Minibinder substitutions against a YgiT-type zinc finger protein

The starting design is an 84-residue minibinder against a bacterial YgiT-type zinc finger domain-containing protein, possibly a single domain of it. All structures and binding effects here are model predictions, not experimental findings.

Target sequence: MTDQEQCAFCGNTHLTAKTTRYLHQAQGEMLIVEHVPCIECDFCGEQYFDVQVLKQIEADHQAINEHRKQPARFVKVAVDEFRAA

Starting design: GKNHFYIPIPPSRLRGMSAEAALIITEAMQKVAVKIDEDMSVEEVERILDEQLREVRDRLSPDDLAVLEMDFDAVLKEYRKYLQ

Predicted complex (target, then binder):
């Protein structure tokens, strides 16, 4: 349920509960978490997350990094440098 | 009351900045989020935010730092609403 009364950035009152892909970073490591619940402002698109959900994600990431939990899968991510044509 | 404390991560306003700056700001927001407990005073939350600003300010341009400061102001606004 959305408890947000107003977006903190634009003041709009129309916010929608949804799920999103969340990229968590800790200690130079990245974790993609799918289907994370959030509240999104319908006007500006700013996304808000319950701190307890974020604490769970942090704990899960630490467990994965310490090999106490297996992630669902791994992906390879290429990194490139932009060069003007 | 019964409200959950919500925090913006990542802010949509990162789209116009370098990937490095966006990652620094996003990580800063994530670090703050896991340090805030719902029983803290506003002053304790302010201290957490100030410490995080100090940790990253030399790695950000003035314009990018202003974006992070705006995000931290939003965190305080949301926390004050949560305490009511």
């Amino acid at each position: 349920m959305t408890d947000q009364e107003q977006c903190a950035f634009c003041g709009n009152t129309h916010l929608t509960a949804k799920t999103t892909r969340y990229l968590h970073q800790a200690q130079g490591e990245m974790l993609i978490v799918e289907h994370v619940p959030c509240i999104e402002c319908d006007f500006c698109g700013e996304q808000y997350f319950d701190v307890q959900v974020l604490k769970q994600i942090e704990a899960d990431h630490q467990a994965i990094n310490e090999h106490r939990k297996q992630p669902a899968r791994f992906v390879k991510v290429a990194v490139d440098e932009f060069r003007a044509a | 009351g019964k409200n959950h404390f919500y925090i913006p991560i990542p802010p949509s306003r990162l789209r116009g900045m370098s990937a490095e700056a966006a990652l620094i700001i996003t990580e800063a927001m994530q670090k703050v989020a896991v340090k805030i407990d719902e029983d803290m005073s506003v002053e304790e939350v302010e201290r957490i935010l100030d410490e995080q600003l100090r940790e990253v300010r030399d790695r950000l341009s003035p314009d990018d730092l202003a974006v992070l400061e705006m995000d931290f102001d939003a965190v305080l606004k949301e926390y004050r609403k949560y305490l009511q």

Binder F5, I7 and I9 run alongside a target strand, making backbone hydrogen bonds with target V51, F49 and Q47. From the binder's first helix, Q30 hydrogen-bonds to target Y22 and the backbone of target L23 and Q25, while A33 and V34 lean on a target helix. Binder M70 and A74, in the third helix, cover target F9. This design is the first lead, and each mutant is built from and compared with the current lead.

My guess from the model is that F5G/I7A/Q30H weakens binding. The mutant has no reliable placement. Trimming binder F5 and I7 plausibly uncovers target V51, and histidine may not reproduce the hydrogen bonds of binder Q30, but these effects cannot be separated.

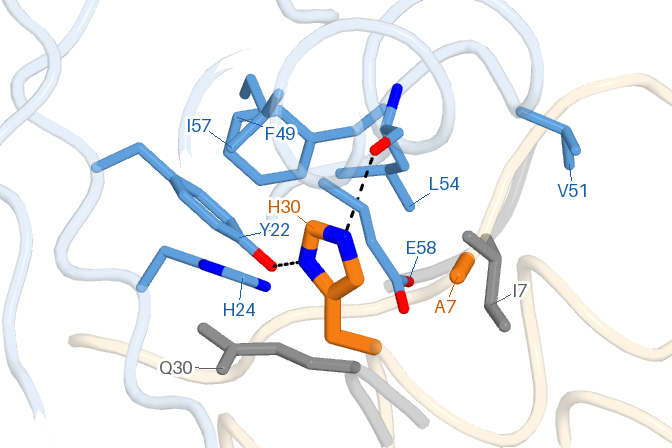
Q30H and I7A near target Y22, H24, F49 and V51, with old side chains gray, new ones orange and target residues blue. These views use one predicted model apiece and draw its polar contacts as dashes; the text counts only contacts that most of the models share.

Y6M/I9W/T26H predicted binding outlook: likely neutral. Binder M6 keeps the tyrosine's neighbours, and W9 still meets target Y22, F49 and L54, suggesting room for other hydrophobic side chains. On the first helix, binder H26 gains a hydrogen bond to the target L23 backbone, while binder S12, L23 and Q30 each lose one. Gains and losses may cancel, and the lead stays.

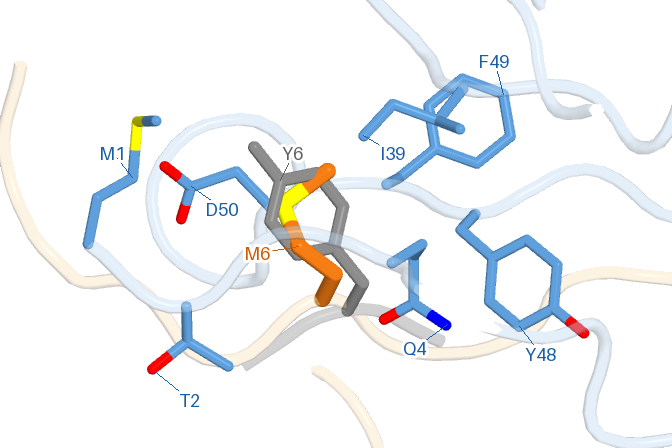
Y6M beside target I39, Y48, F49 and D50.

Against the target, the P8A/I9N/E38F variant is predicted to perform far worse than the current lead. Its position is uncertain. In the lead, binder P8 nestles against target F9, E46 and Y48, and binder I9 lies on a hydrophobic patch that probably suits asparagine poorly. Any relief from removing the charge of binder E38 near target D50 does not compensate.

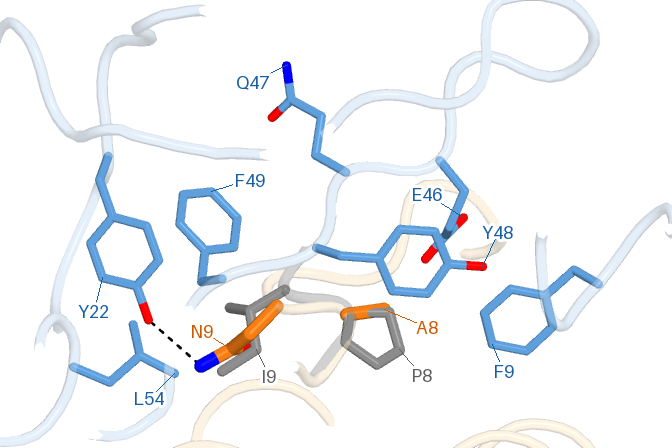
I9N and P8A among target F9, Y22, Y48 and F49.

What happens to predicted binding with Y6H/P11L/D37N is that it goes up. Binder H6 leaves target I39 but keeps target Y48, F49 and D50. In the binder loops, L11 reaches target Y22 where proline had no steady partner, and N37 replaces a salt bridge to target K55 with a hydrogen bond. The added hydrophobic contact may help, though it is not tested alone. All three substitutions enter the current lead.

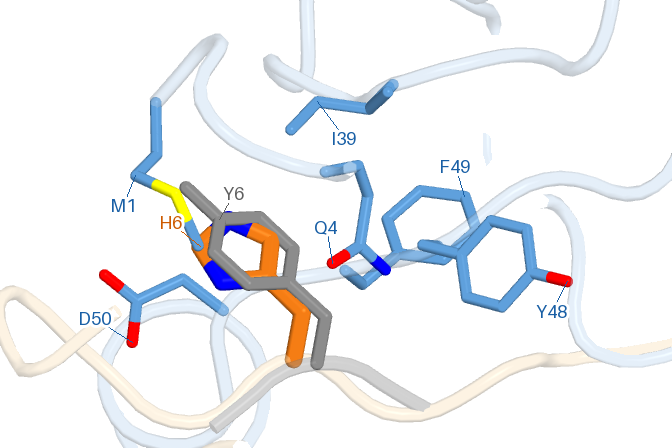
Y6H beside target I39, Y48, F49 and D50.

The P10I/L23H mutant is classified by prediction as strongly affinity-reducing. No dependable complex emerges. Binder P10 only grazed target E46, and binder L23 rested against target Q25, so the old contacts hardly explain so large a drop. A change in the binder's own loop or helix packing is possible.

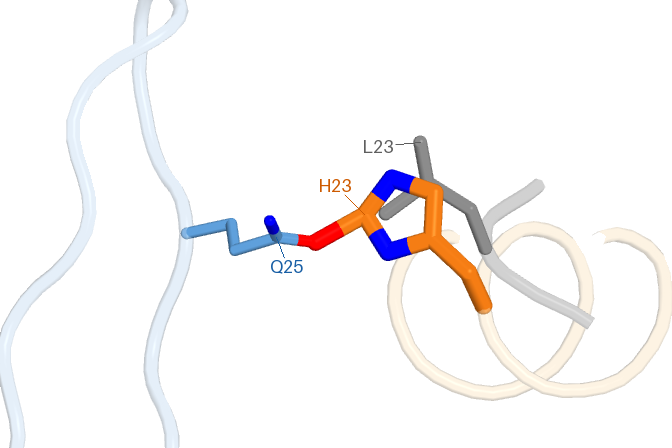
Binder L23H next to target Q25.

Note on K2R/I7F: predicted binding goes down. Binder position 2 has no steady partner either way. On the binder strand, F7 keeps the backbone bond to target F49 but shifts its side-chain contact from target V51 to L54, which binder I9 no longer reaches. The larger ring may crowd its neighbour.

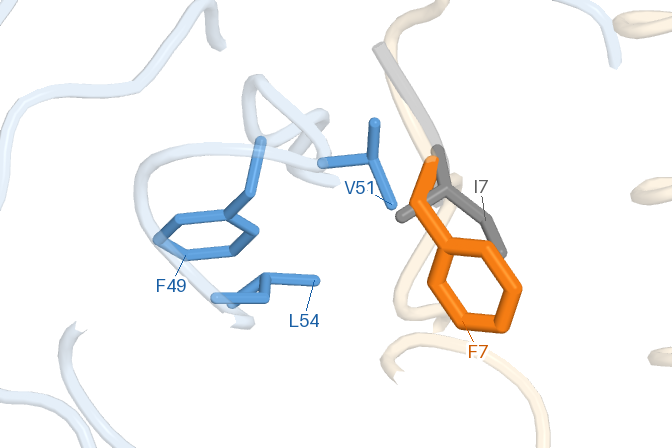
I7F with target F49, V51 and L54.

My guess from the prediction is that I9M/I36E/A74F greatly weakens binding. The model cannot place it securely. In the lead, binder I9 lies against target Y22, F49 and L54, the binder I36 backbone bonds to target K55, and binder A74 touches target F9. A more flexible chain, a new charge or an oversized ring could each disturb these sites.

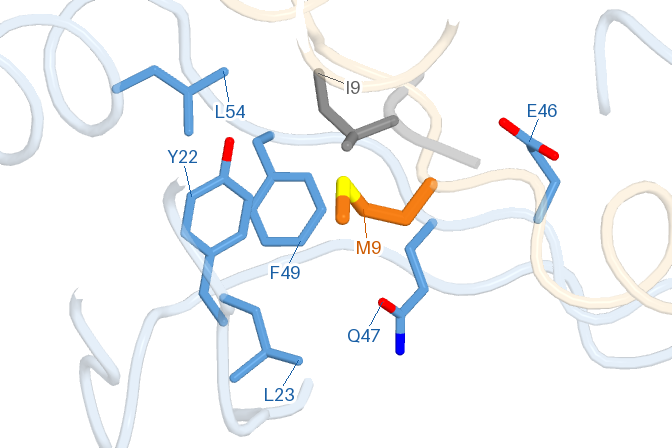
I9M laid onto the earlier design's pose, near target Y22, F49 and L54.

H4Y/Q30T/I36W predicted binding outlook: likely very negative. The bound arrangement is unresolved. Tyrosine may forfeit the hydrogen bond from binder H4 to target D50, threonine is probably too short to replace binder Q30, and tryptophan could distort the loop facing target K55.

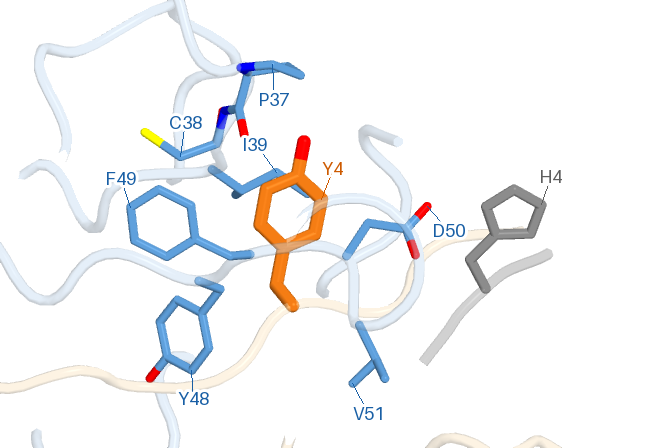
H4Y laid onto the earlier design's pose, near target I39, D50 and V51.

Against the target, the F5Y/E38Y variant is expected to perform much worse than the current lead. No trustworthy fit is found. Binder F5 sat against target V51, and binder E38 lay near target D50. Removing that like-charge pairing ought to help, so the contacts give no clear explanation, although two tyrosines may crowd these loops.

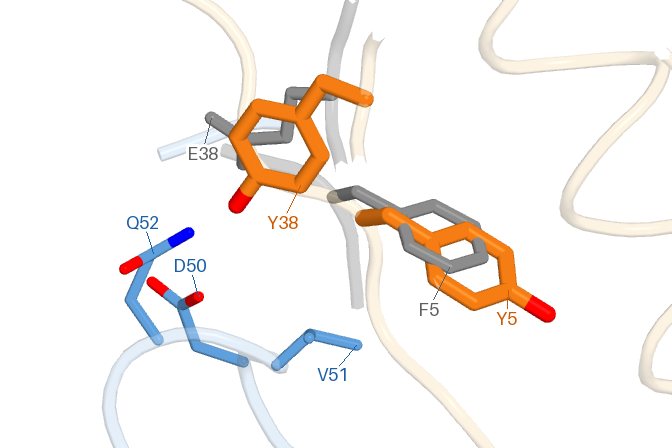
F5Y and E38Y around target D50, V51 and Q52.

What happens to modelled binding with A33R/E78S is that it falls sharply. The mutant's placement is unreliable. Arginine puts a long, charged chain where binder A33 met hydrophobic target L54. On the third helix, serine probably cannot match the reach of binder E78, which hydrogen-bonded to target Q4 and touched target A8 and Y48.

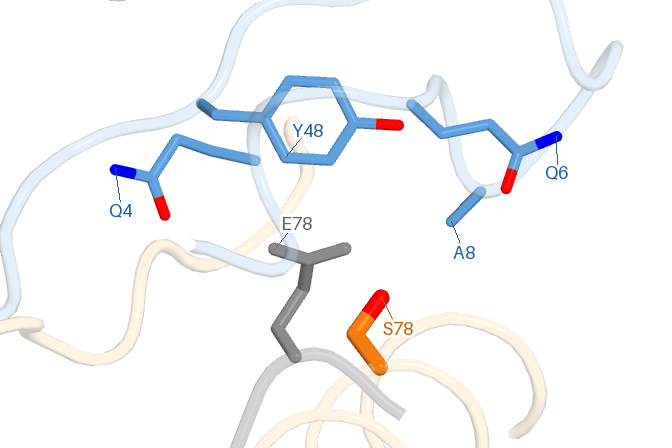
E78S near target Q4, A8 and Y48.

For the H6W/P8I/N37F mutant, the predicted classification is affinity-reducing. Its contacts cannot be read with confidence. Binder H6 and P8 both met target Y48, so enlarging them together may crowd the strand, and phenylalanine cannot make a side-chain hydrogen bond to target K55.

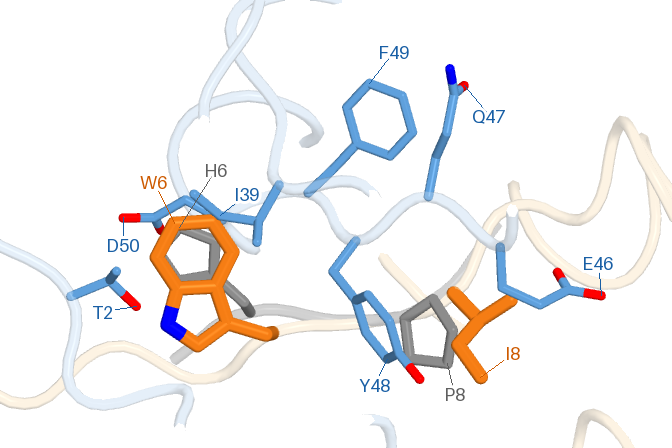
H6W and P8I beside target I39, E46, Y48 and F49.

Note on P10N/D71R: predicted binding goes up. Binder N10, like the proline, only brushes target E46. On the third helix, binder R71 now lies against target F9 and forms a salt bridge with target E46, while binder R13 loses its own bridge there and binder I9 loses target Y22 and L54. Reversing the charge near an acidic residue is the likelier cause, though it is not isolated. Both substitutions join the current lead.

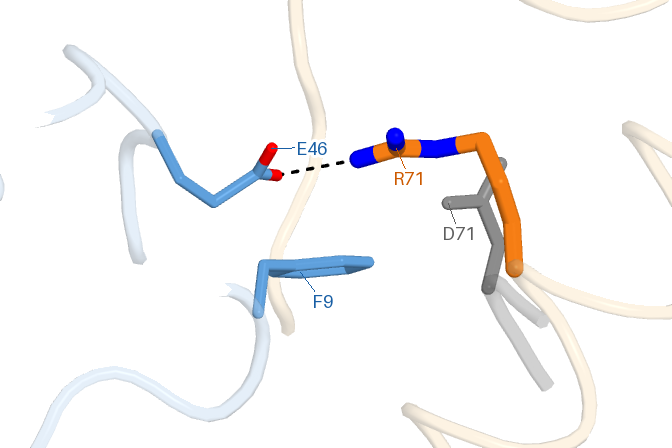
D71R with target F9 and E46.

My guess from the model is that P8K/V34E weakens binding severely. No convincing complex forms. Lysine brings charge to the binder strand where proline met the rings of target F9 and Y48. Glutamate replaces a valine that lay along target K55 and E58, and may be repelled by the latter.

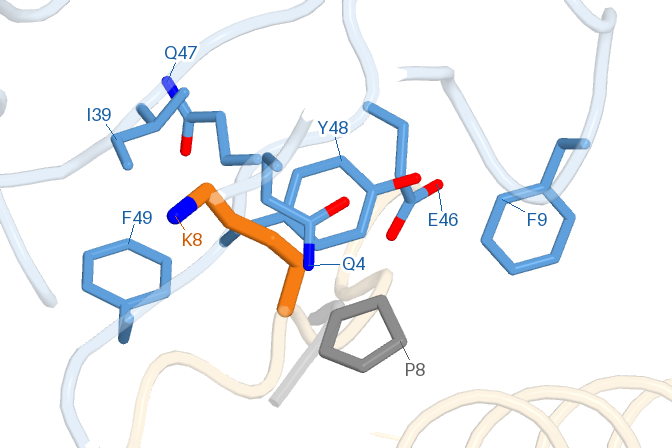
P8K laid onto the earlier design's pose, near target F9, E46 and Y48.

K2N/P8W predicted binding outlook: likely negative. Binder N2 drops the lysine's contact with target T2. Binder W8 leaves target F9 and E46 to lie across target I39, Y48, F49 and D50, and the backbone bond between binder I9 and target Q47 disappears. The large ring seems to fit at the expense of strand pairing.

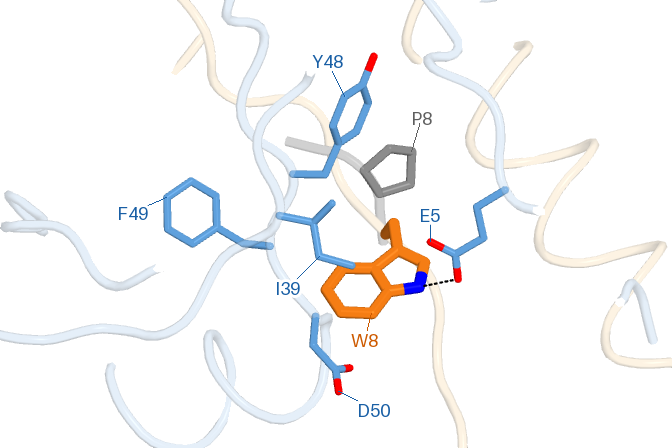
P8W with the old binder laid onto the new pose, near target I39, Y48, F49 and D50.

Against the target, the F5I/Q30L variant is predicted to perform worse than the current lead. Binder I5 preserves the backbone bond and packing with target V51. Binder L30 touches target H24 but loses the hydrogen bonds to target Y22, L23 and Q25. That polar loss is the likelier cause, and extra packing by binder I7 and I9 does not offset it.

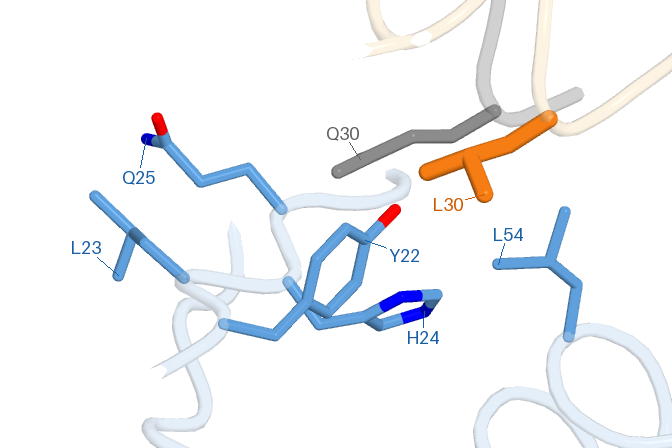
Q30L facing target Y22, L23, H24 and Q25.

What happens to computed binding with K2R/A74V is that it goes up. Binder R2 loses touch with target T2, binder V74 meets target F9 as alanine did, and binder H6 gains target D3. Valine may fill the space against the aromatic ring more snugly, though a contribution from R2 is not excluded. Both substitutions pass into the current lead.

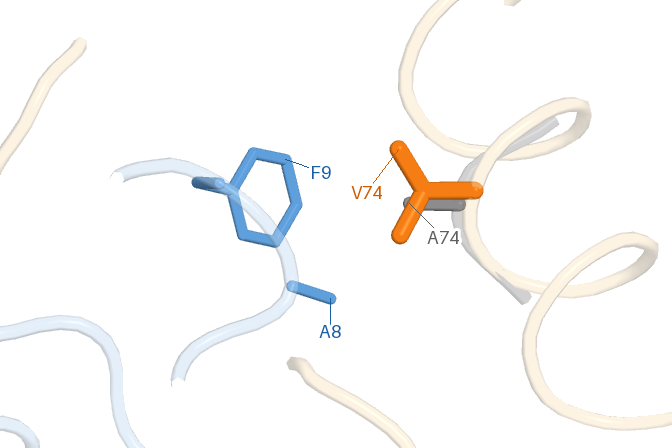
A74V beside target A8 and F9.

The I7F/I9R/A21S mutant is classified by the model as affinity-reducing. Binder F7 again trades target V51 for L54, and binder S21 stays off the interface. Binder R9 reaches target Y22 and bonds to the target L23 backbone, while hydrogen bonds from binder Q30 to target Y22 and from binder H4 to target D50 are lost. Arginine may be competing for the glutamine's site.

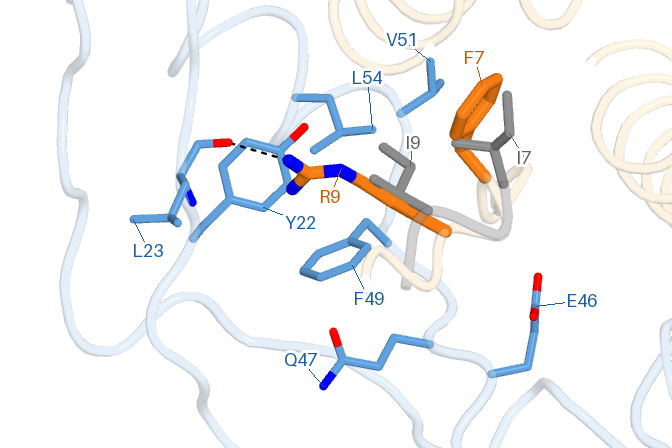
I9R and I7F among target Y22, L23, F49, V51 and L54.

Note on V34W/V74R: predicted binding goes down steeply. Binder W34 keeps target K55 and E58 but loses target L54, and binder Q30 parts from target Y22. Binder R74 still touches target F9, but binder R71 no longer does. Extra bulk on both helices may unseat neighbouring contacts.

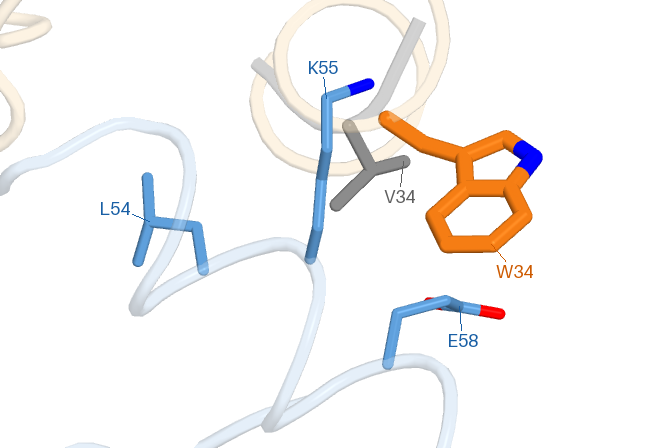
V34W against target L54, K55 and E58.

My guess from the prediction is that I9R/T26I weakens binding greatly. Binder I26 settles more fully against target Q25, and binder R9 again reaches target Y22 and L23. Binder H4 and Q30 lose the same hydrogen bonds as in the other I9R mutant, and binder I7 leaves target V51. The repetition points to arginine, although it is never tried alone.

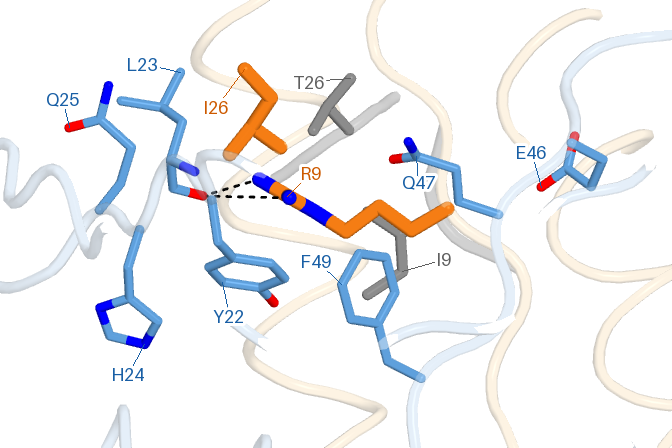
I9R and T26I near target Y22, L23, Q25 and F49.

The best design is the lead carrying K2R, Y6H, P10N, P11L, D37N, D71R and A74V. It is predicted to bind far better than the start, and its modelled interface is confident.

Final design: GRNHFHIPINLSRLRGMSAEAALIITEAMQKVAVKINEDMSVEEVERILDEQLREVRDRLSPDDLAVLEMRFDVVLKEYRKYLQ

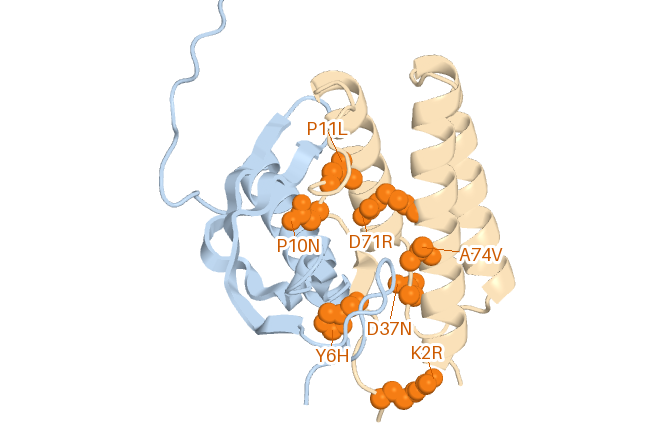
The whole final complex, with the target pale blue, the binder pale orange and side chains that differ from the start as orange spheres.

The predictions favor a binder whose positions 5, 7 and 9 pair by backbone with target V51, F49 and Q47 and carry hydrophobic side chains. Binder F5, I7, P8 and I9 are the preferred set, with some latitude at position 6 and tryptophan tolerated at 9 in one combination. They also favor polar partners around that strand: binder H4 for target D50, binder Q30 for target Y22 and the adjoining backbone, and a hydrogen-bonding residue at binder position 37 for target K55. Compact valines at binder positions 34 and 74 suit the target helix and target F9, and arginine at 71 serves both target F9 and E46.

The predictions disfavor replacing binder P8 or Q30, a ring at position 7, polar or charged residues at 9, and bulky or charged residues at 33, 34 or 74. These preferences are inferred from combined substitutions, but new contacts generally fail to pay when they cost the strand pairing or the hydrogen bonds of binder Q30.